Client: How does a small helical binder cover exposed hydrophobic side chains while also accommodating the histidines, glutamines and glutamates around them? That is the problem at this largely helical site on hemerythrin from the Telluria group.

Target sequence: MHTLLWSSAMELGHAGMDESHRLLFESLGRLARLADREFTPAWGALVQRLEADFREEEALMERLAHPGLRAHREQHASMLAPLHRATGALLRGDPAPARQALAQLPHWFVLHIVSMDLALAEAAANPLPPALRTASGPLHTYN

Starting minibinder: SRSEKISKLIEPLEQLWREAENMTEEERKASIRDSIEMVSKHTDPGNPEAKVRVRAALERLLAE

Folding the sequences together gives this model.
Amino acid sequence: MHTLLWSSAMELGHAGMDESHRLLFESLGRLARLADREFTPAWGALVQRLEADFREEEALMERLAHPGLRAHREQHASMLAPLHRATGALLRGDPAPARQALAQLPHWFVLHIVSMDLALAEAAANPLPPALRTASGPLHTYN
Amino acid sequence: SRSEKISKLIEPLEQLWREAENMTEEERKASIRDSIEMVSKHTDPGNPEAKVRVRAALERLLAE
């Protein structure tokens, strides 16, 4: 099984995200070649890493008060849900759902990069001032 | 440019589905439909161009 190889054409210009994405694609390729015995712990490590990377992206968006945070969080959840179900099956001795999810992850991840992370990388390069990011409503005059 | 970056990202996206040797045709089409739904529902609101162009690319793949 061959998956998409990482290439510099997929770089967004944000060092942290670009590194996270590159390492993810490398991990996907490695997992695809593992026999079932080695697969279970490697799958668990992949899911934990993806969860951590997604949390870091969301934390960045919180610091930026990024208007896309809700949609971004929802896409992260949509990507993680089938992985968590596959982990359950894997722990019950059935690796097929996890292997199927692994085949889908490069597709979902390139989709995630273009539909979500590109805008985030742009916002990180040109952040709004903190006051504008958090004070979008009317100002209080009582104070 | 943003538009050029979207173009460069769509190419590997299309290649992945055209080269999905471990999927039946039914599985491949189901995967593409799920992706259309995902991008329709969960694209960054500041980048509507990505939503439109990615959906168009996926719809072309689905018609193949």

Consultant: The structures, and every verdict on whether binding rises, falls or holds, are computed rather than measured. Each round mutates the best binder so far, called the reference, and is compared with it.

Client: Is L13F/L58F favourable or unfavourable for binding?

Consultant: Strongly unfavourable, the prediction says. In binder helix 1, L13 contacts target V110 and L111, whereas F13 leaves L111 and reaches target L4 and H107. In helix 3, F58 rests against target L111, which L58 only grazes. The rings may be too bulky, but their effects cannot be separated.

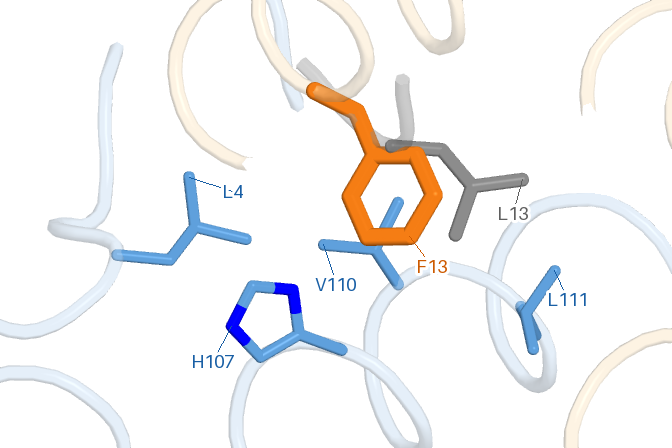
L13F is shown with the old side chain gray, the new one orange, and target L4, H107, V110 and L111 blue. Here and below, any dashes link polar atoms that lie close in one sampled model; the text follows the consensus of the predictions, so the two can differ.

Client: Would W17F disrupt binding to the target?

Consultant: No, it is predicted to enhance binding, and it enters the reference. Both rings at this helix 1 position lie against target H107, while binder L13 loses target L111. The smaller ring, lacking tryptophan's NH, may fit more comfortably, though the contacts do not explain the gain.

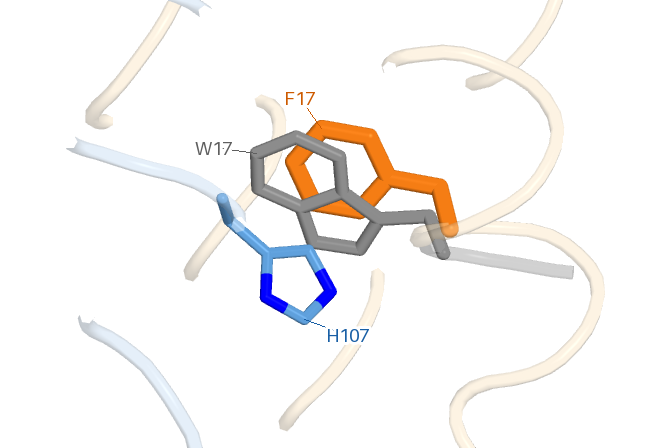
W17F is shown beside target H107.

Client: If K5F/D34Y were the only difference from the reference, would binding remain the same?

Consultant: No, predicted binding would drop sharply. F5 in helix 1 keeps target L118 and adds M10, L12 and I113. In helix 2, where D34 has no steady partner, Y34 meets target W108 and hydrogen-bonds to the backbone of target S78. These added contacts leave the loss unexplained; removing the charges may matter.

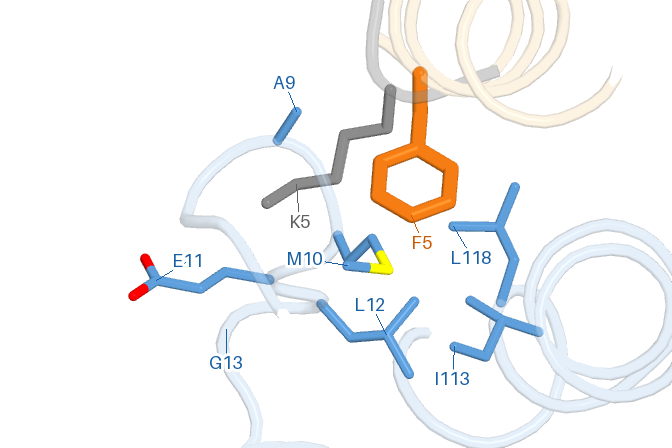
K5F is shown with target M10, L12, I113 and L118.

Client: Does D34L/H42W render the binder less effective?

Consultant: Yes, much less effective in the model. L34 reaches target W108. In the binder loop after helix 2, W42 trades target E74 for L111 and S115, and loses the backbone hydrogen bond to target Q75. Binder L16 also loses its bond to target H107, so the pair may shift how the binder sits.

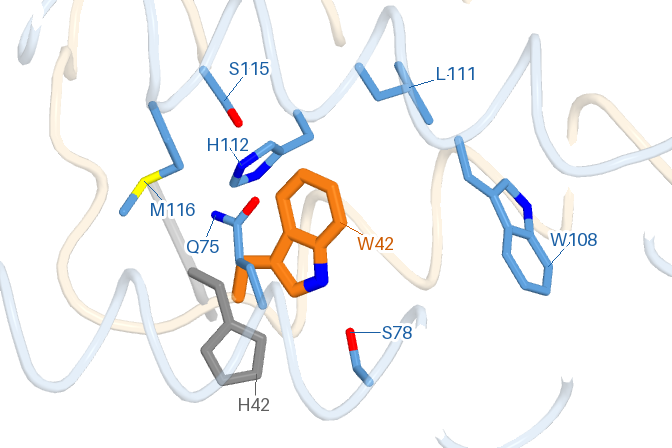
H42W is shown with target Q75, L111 and S115.

Client: I only have budget for variants that improve binding. Does I6V/V54I qualify?

Consultant: It doesn't; computed binding falls steeply. V6 in helix 1 retains target V114, while I54 in helix 3 keeps V114 and adds target L111 and S115. One side chain loses a carbon and the other gains one, and nothing in the contacts accounts for so large a cost.

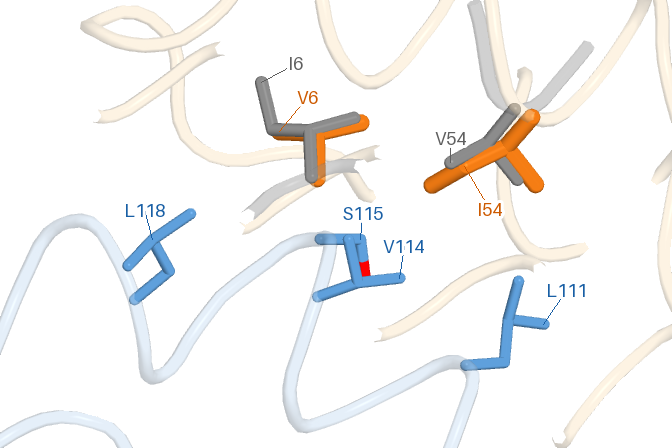
V54I and I6V are shown with target L111, V114, S115 and L118.

Client: Is E21Q/L58G favourable or unfavourable?

Consultant: Neither; it is predicted to be neutral, so the reference stands. Binder loop residue Q21 makes fuller contact with target M1, G58 gives up a marginal contact with target L111, and binder V54 switches from target V114 to L111. Leucine at binder position 58 seems dispensable, at least in this pairing.

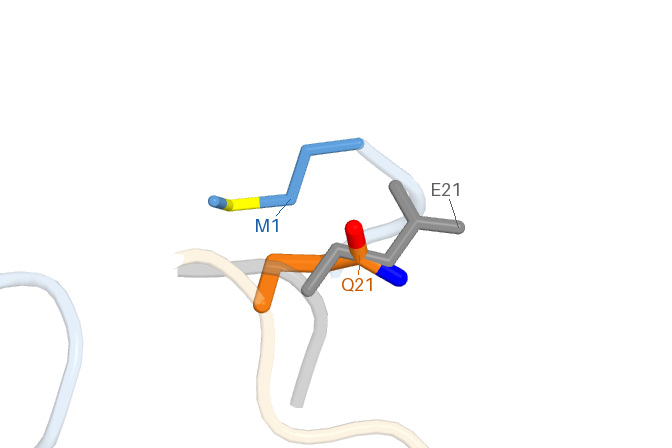
E21Q is shown beside target M1.

Client: Would K8E/D44P disrupt binding?

Consultant: Yes, severe disruption is expected. Position 8 in helix 1 only brushes target A9 with either charge. Binder loop residue D44 forms a backbone-to-backbone hydrogen bond with target S115, which P44 loses along with the target A119 contact. Binder H42 and T43 lose interactions too. Proline, rigid and lacking a backbone NH, plausibly distorts this loop, although K8E may contribute.

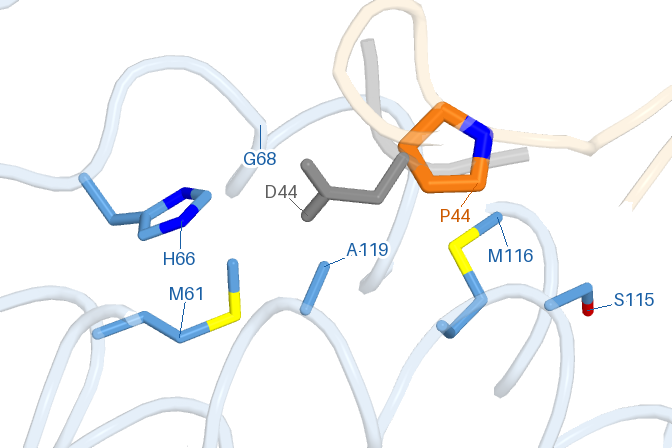
D44P is shown with target S115, M116 and A119.

Client: With L13H/L58Y as the only difference, would binding stay the same?

Consultant: No, modelled binding would decrease greatly. Binder H13 keeps target H107 and V110 and adds L4, and Y58 meets target L111. Nearby, binder L16 loses target P106 and its backbone bond to H107. A polar ring may suit this hydrophobic patch poorly, but position 58 again grows at the same time.

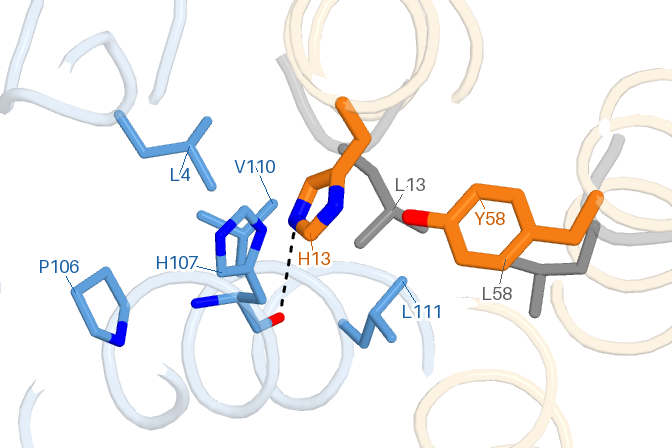
L13H and L58Y are shown with target L4, P106, H107, V110 and L111.

Client: Does R2K/V39Y make the binder less effective?

Consultant: Yes, far less, by prediction. K2 in helix 1 preserves the salt bridge to target E122. Y39 in helix 2 keeps target L111 and adds S115, but binder M38 loses target Q75 and L111. Tyrosine may crowd out its neighbour, though it is not tested alone.

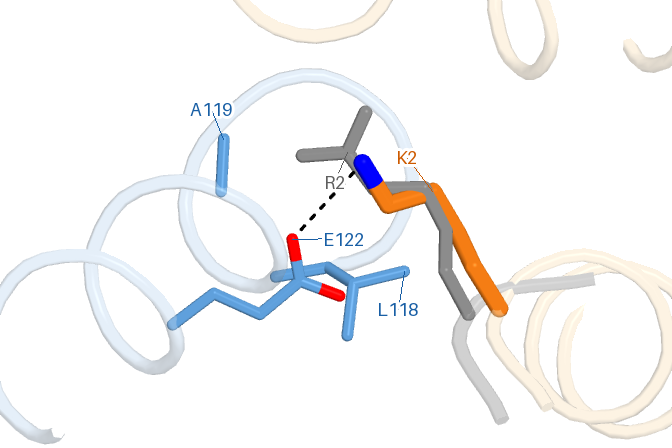
R2K is shown with target L118, A119 and E122.

Client: Does H42Y/G46N earn a place in my budget?

Consultant: It does; predicted binding goes up, and both loop mutations join the reference. Y42 keeps histidine's contacts with target E74 and Q75, including the backbone bond. N46 skims target H66 and P67, where glycine has no steady contact, and binder D44 gains a hydrogen bond to H66. The pair may seat the loop better.

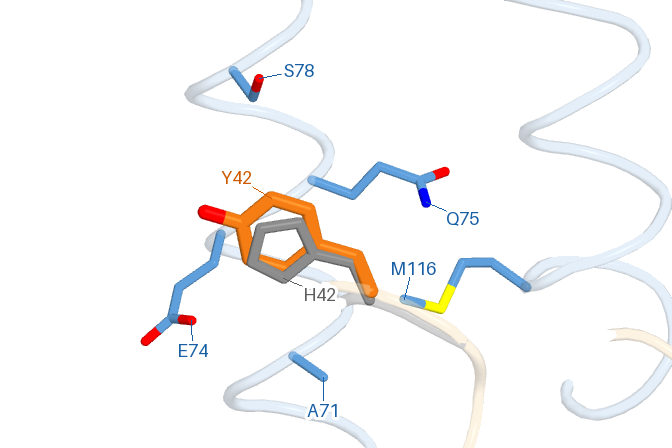
H42Y is shown with target A71, E74 and Q75.

Client: Is N47I/A50Y favourable or unfavourable?

Consultant: Very unfavourable in the prediction. Both original residues have only glancing contacts. Loop residue I47 now rests on target A119, and Y50 in helix 3 meets target L118 and A119 and hydrogen-bonds to E122. However, binder Y42 loses its bond to target Q75, and binder T43 leaves target S115. The added bulk may displace the loop.

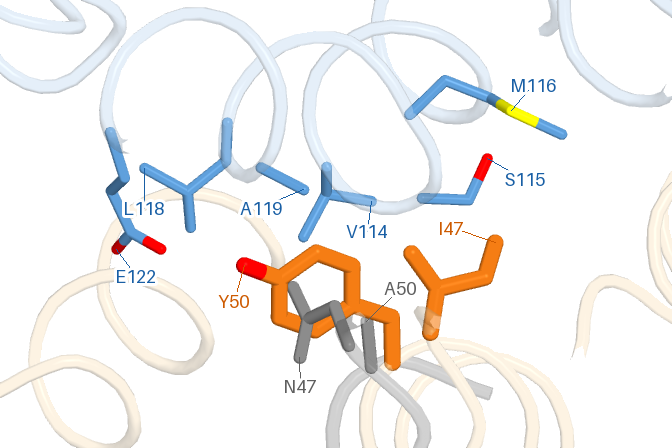
A50Y and N47I are shown with target L118, A119 and E122.

Client: Would R2P/Y42H disrupt binding?

Consultant: Yes, computed binding weakens. Binder P2 cannot keep arginine's salt bridge to target E122. Binder H42 retains the target E74 and Q75 contacts and even adds a hydrogen bond to E74. The lost charge pair, the lost tyrosine or both could be responsible.

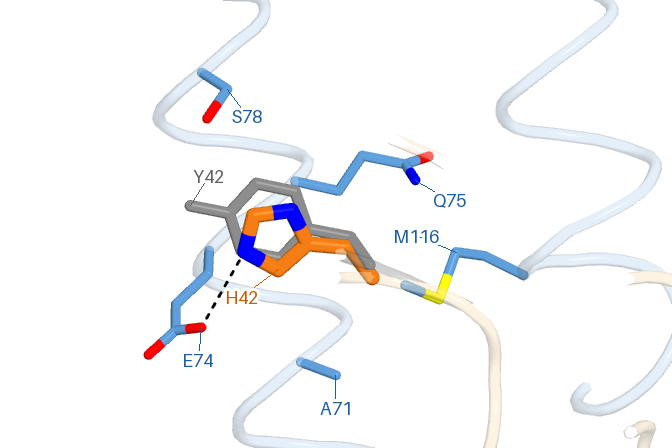
Y42H is shown with target A71, E74 and Q75.

Client: If L9F were the only change, would binding remain the same?

Consultant: Yes, it is predicted to stay about level, and the reference keeps leucine. In helix 1, L9 sits against target M10, I113 and V114. Phenylalanine adds target L12 and V110, while binder L13 loses target H107. Covering more of this hydrophobic patch brings no evident benefit.

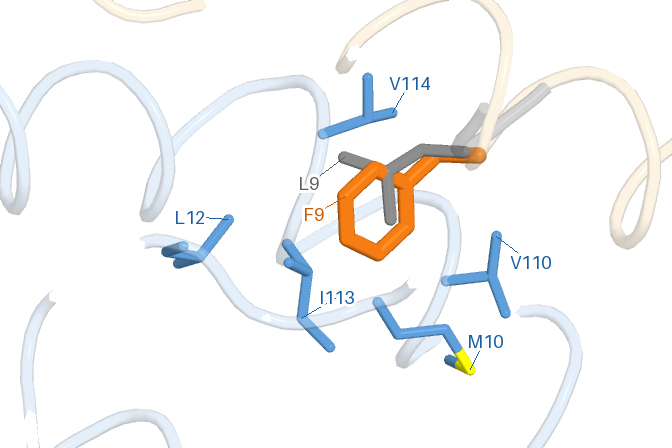
L9F is shown with target M10, L12, V110, I113 and V114.

Client: Does K5H/S35Y leave the binder less effective?

Consultant: Yes, the expected loss is large. H5 moves a hydrogen bond from the backbone of target L12 to that of E11. In helix 2, S35 hardly reaches the target, whereas Y35 contacts target H107, W108 and L111 and bonds to the Q104 backbone. Meanwhile binder Y42, T43 and D44 all lose interactions, suggesting that the new contacts come at the loop's expense.

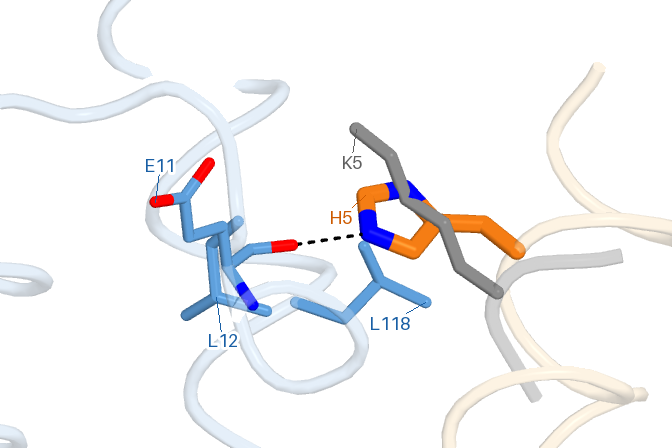
K5H is shown with target E11, L12 and L118.

Client: I can fund only improvements. Does P12V/M38L qualify?

Consultant: It qualifies; modelled binding rises, and both mutations are carried forward. In helix 1, V12 exchanges proline's contact with target L4 for M10 and V110, and binder L16 also moves from L4 to V110. In helix 2, L38 keeps target Q75 and L111. Removing proline may regularise the helix, and leucine is less flexible than methionine, but the credit belongs to the pair.

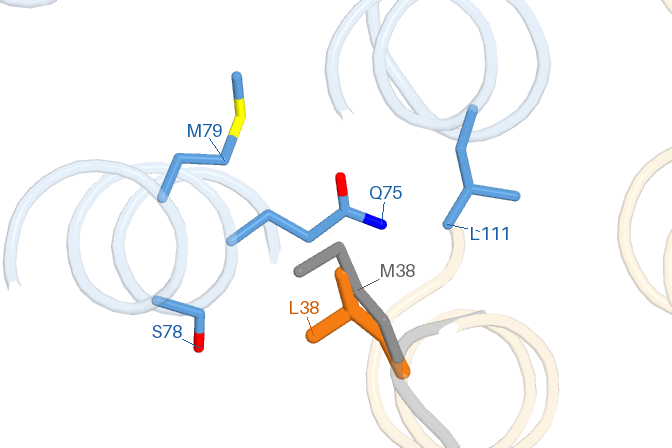
M38L is shown with target Q75 and L111.

Client: Is L16D/D44L favourable or unfavourable?

Consultant: It is predicted to be highly unfavourable. L16 in helix 1 contacts target P106, H107 and V110, with a backbone bond to H107; D16 meets only target L4. Binder L44 keeps the backbone bond to target S115 but cannot make aspartate's bond to target H66. Both swaps plausibly mismatch their surroundings, one adding charge and the other removing it.

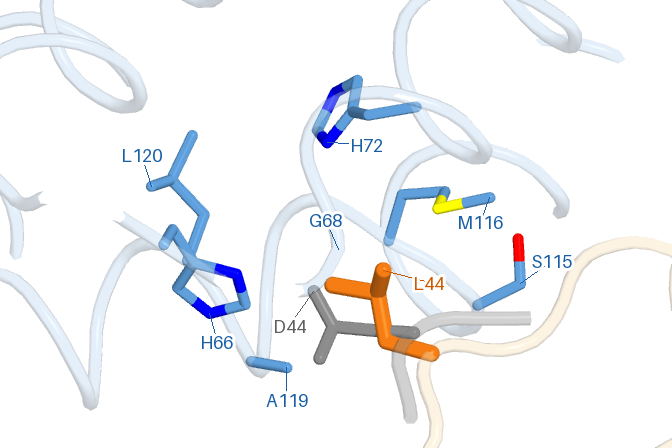
D44L is shown with target H66, G68, S115, M116 and A119.

Client: Would L9I disrupt binding?

Consultant: No, predicted binding looks undisturbed, and the reference is unchanged. Binder I9 holds target V114 but lets go of M10 and I113. Together with L9F, this suggests that the position accepts hydrophobic side chains of various shapes.

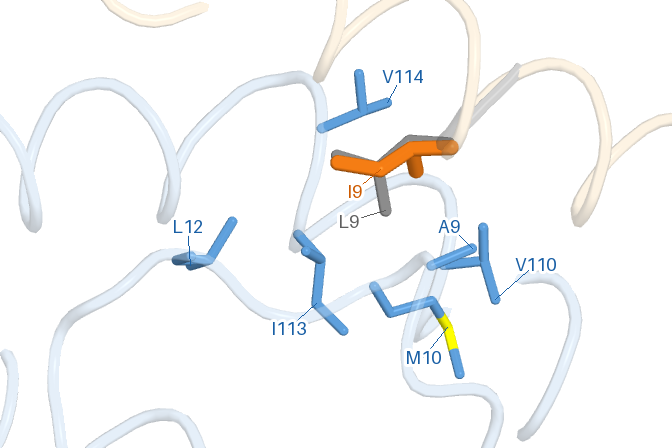
L9I is shown with target M10, I113 and V114.

Client: With only L13P/N22W changed, would binding hold steady?

Consultant: No, it would fall a long way, according to the model. Binder P13 keeps target V110 but exchanges H107 for L111. In the loop after helix 1, W22 leans on target A103, which asparagine scarcely meets. Binder K5, L16 and M23 lose interactions, consistent with proline disturbing helix 1, though tryptophan may share the blame.

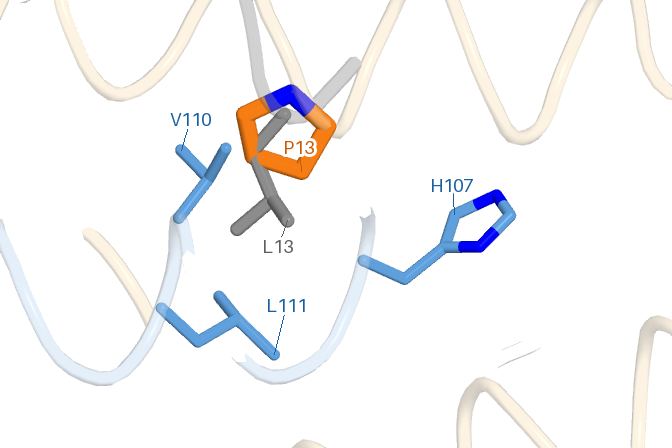
L13P is shown with target H107, V110 and L111.

Client: Which design comes out best overall?

Consultant: The one carrying P12V/W17F/M38L/H42Y/G46N. It is predicted to bind far better than the start, and its interface is modelled with confidence.

Final sequence: SRSEKISKLIEVLEQLFREAENMTEEERKASIRDSIELVSKYTDPNNPEAKVRVRAALERLLAE

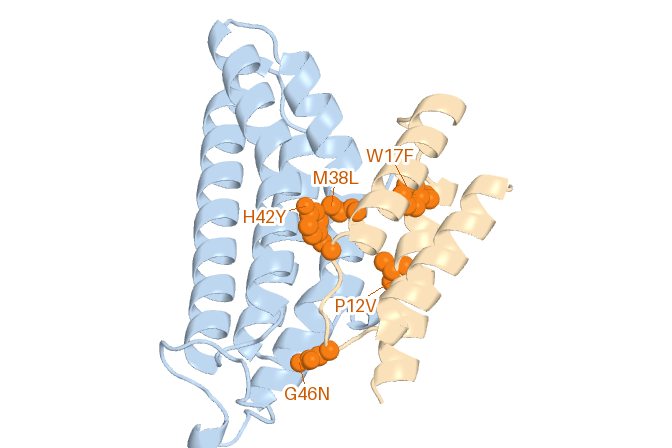
The final complex is shown with the target pale blue, the binder pale orange, and side chains that differ from the start as orange spheres.

Client: What does this target want from a binder?

Consultant: The predictions favour a hydrophobic face on helix 1. Binder I6, L9, V12, L13 and L16 cover target M10 and the exposed surface from P106 to V114, with F17 against target H107. Phenylalanine over tryptophan at 17 is the only gain traced to a single mutation, while position 9 accepts leucine, isoleucine or phenylalanine. Aliphatic binder residues L38 and V54 add cover for target L111 and V114.

Around that face, they favour polar anchors: binder R2 pairing with target E122, binder K5 bonding to the target backbone, and a binder loop in which Y42 holds target Q75 and D44 holds target H66 and S115.

They disfavour designs with rings or proline at binder position 13, charge at 16, proline or leucine at 44, tryptophan at 42, or bulky replacements at 34, 35, 39 and 50. Those warnings all come from paired mutations, and even the conservative I6V/V54I fares badly. Overall, the predictions favour preserving the loop's hydrogen bonds and refining the existing fit over adding bulk to reach more of the target.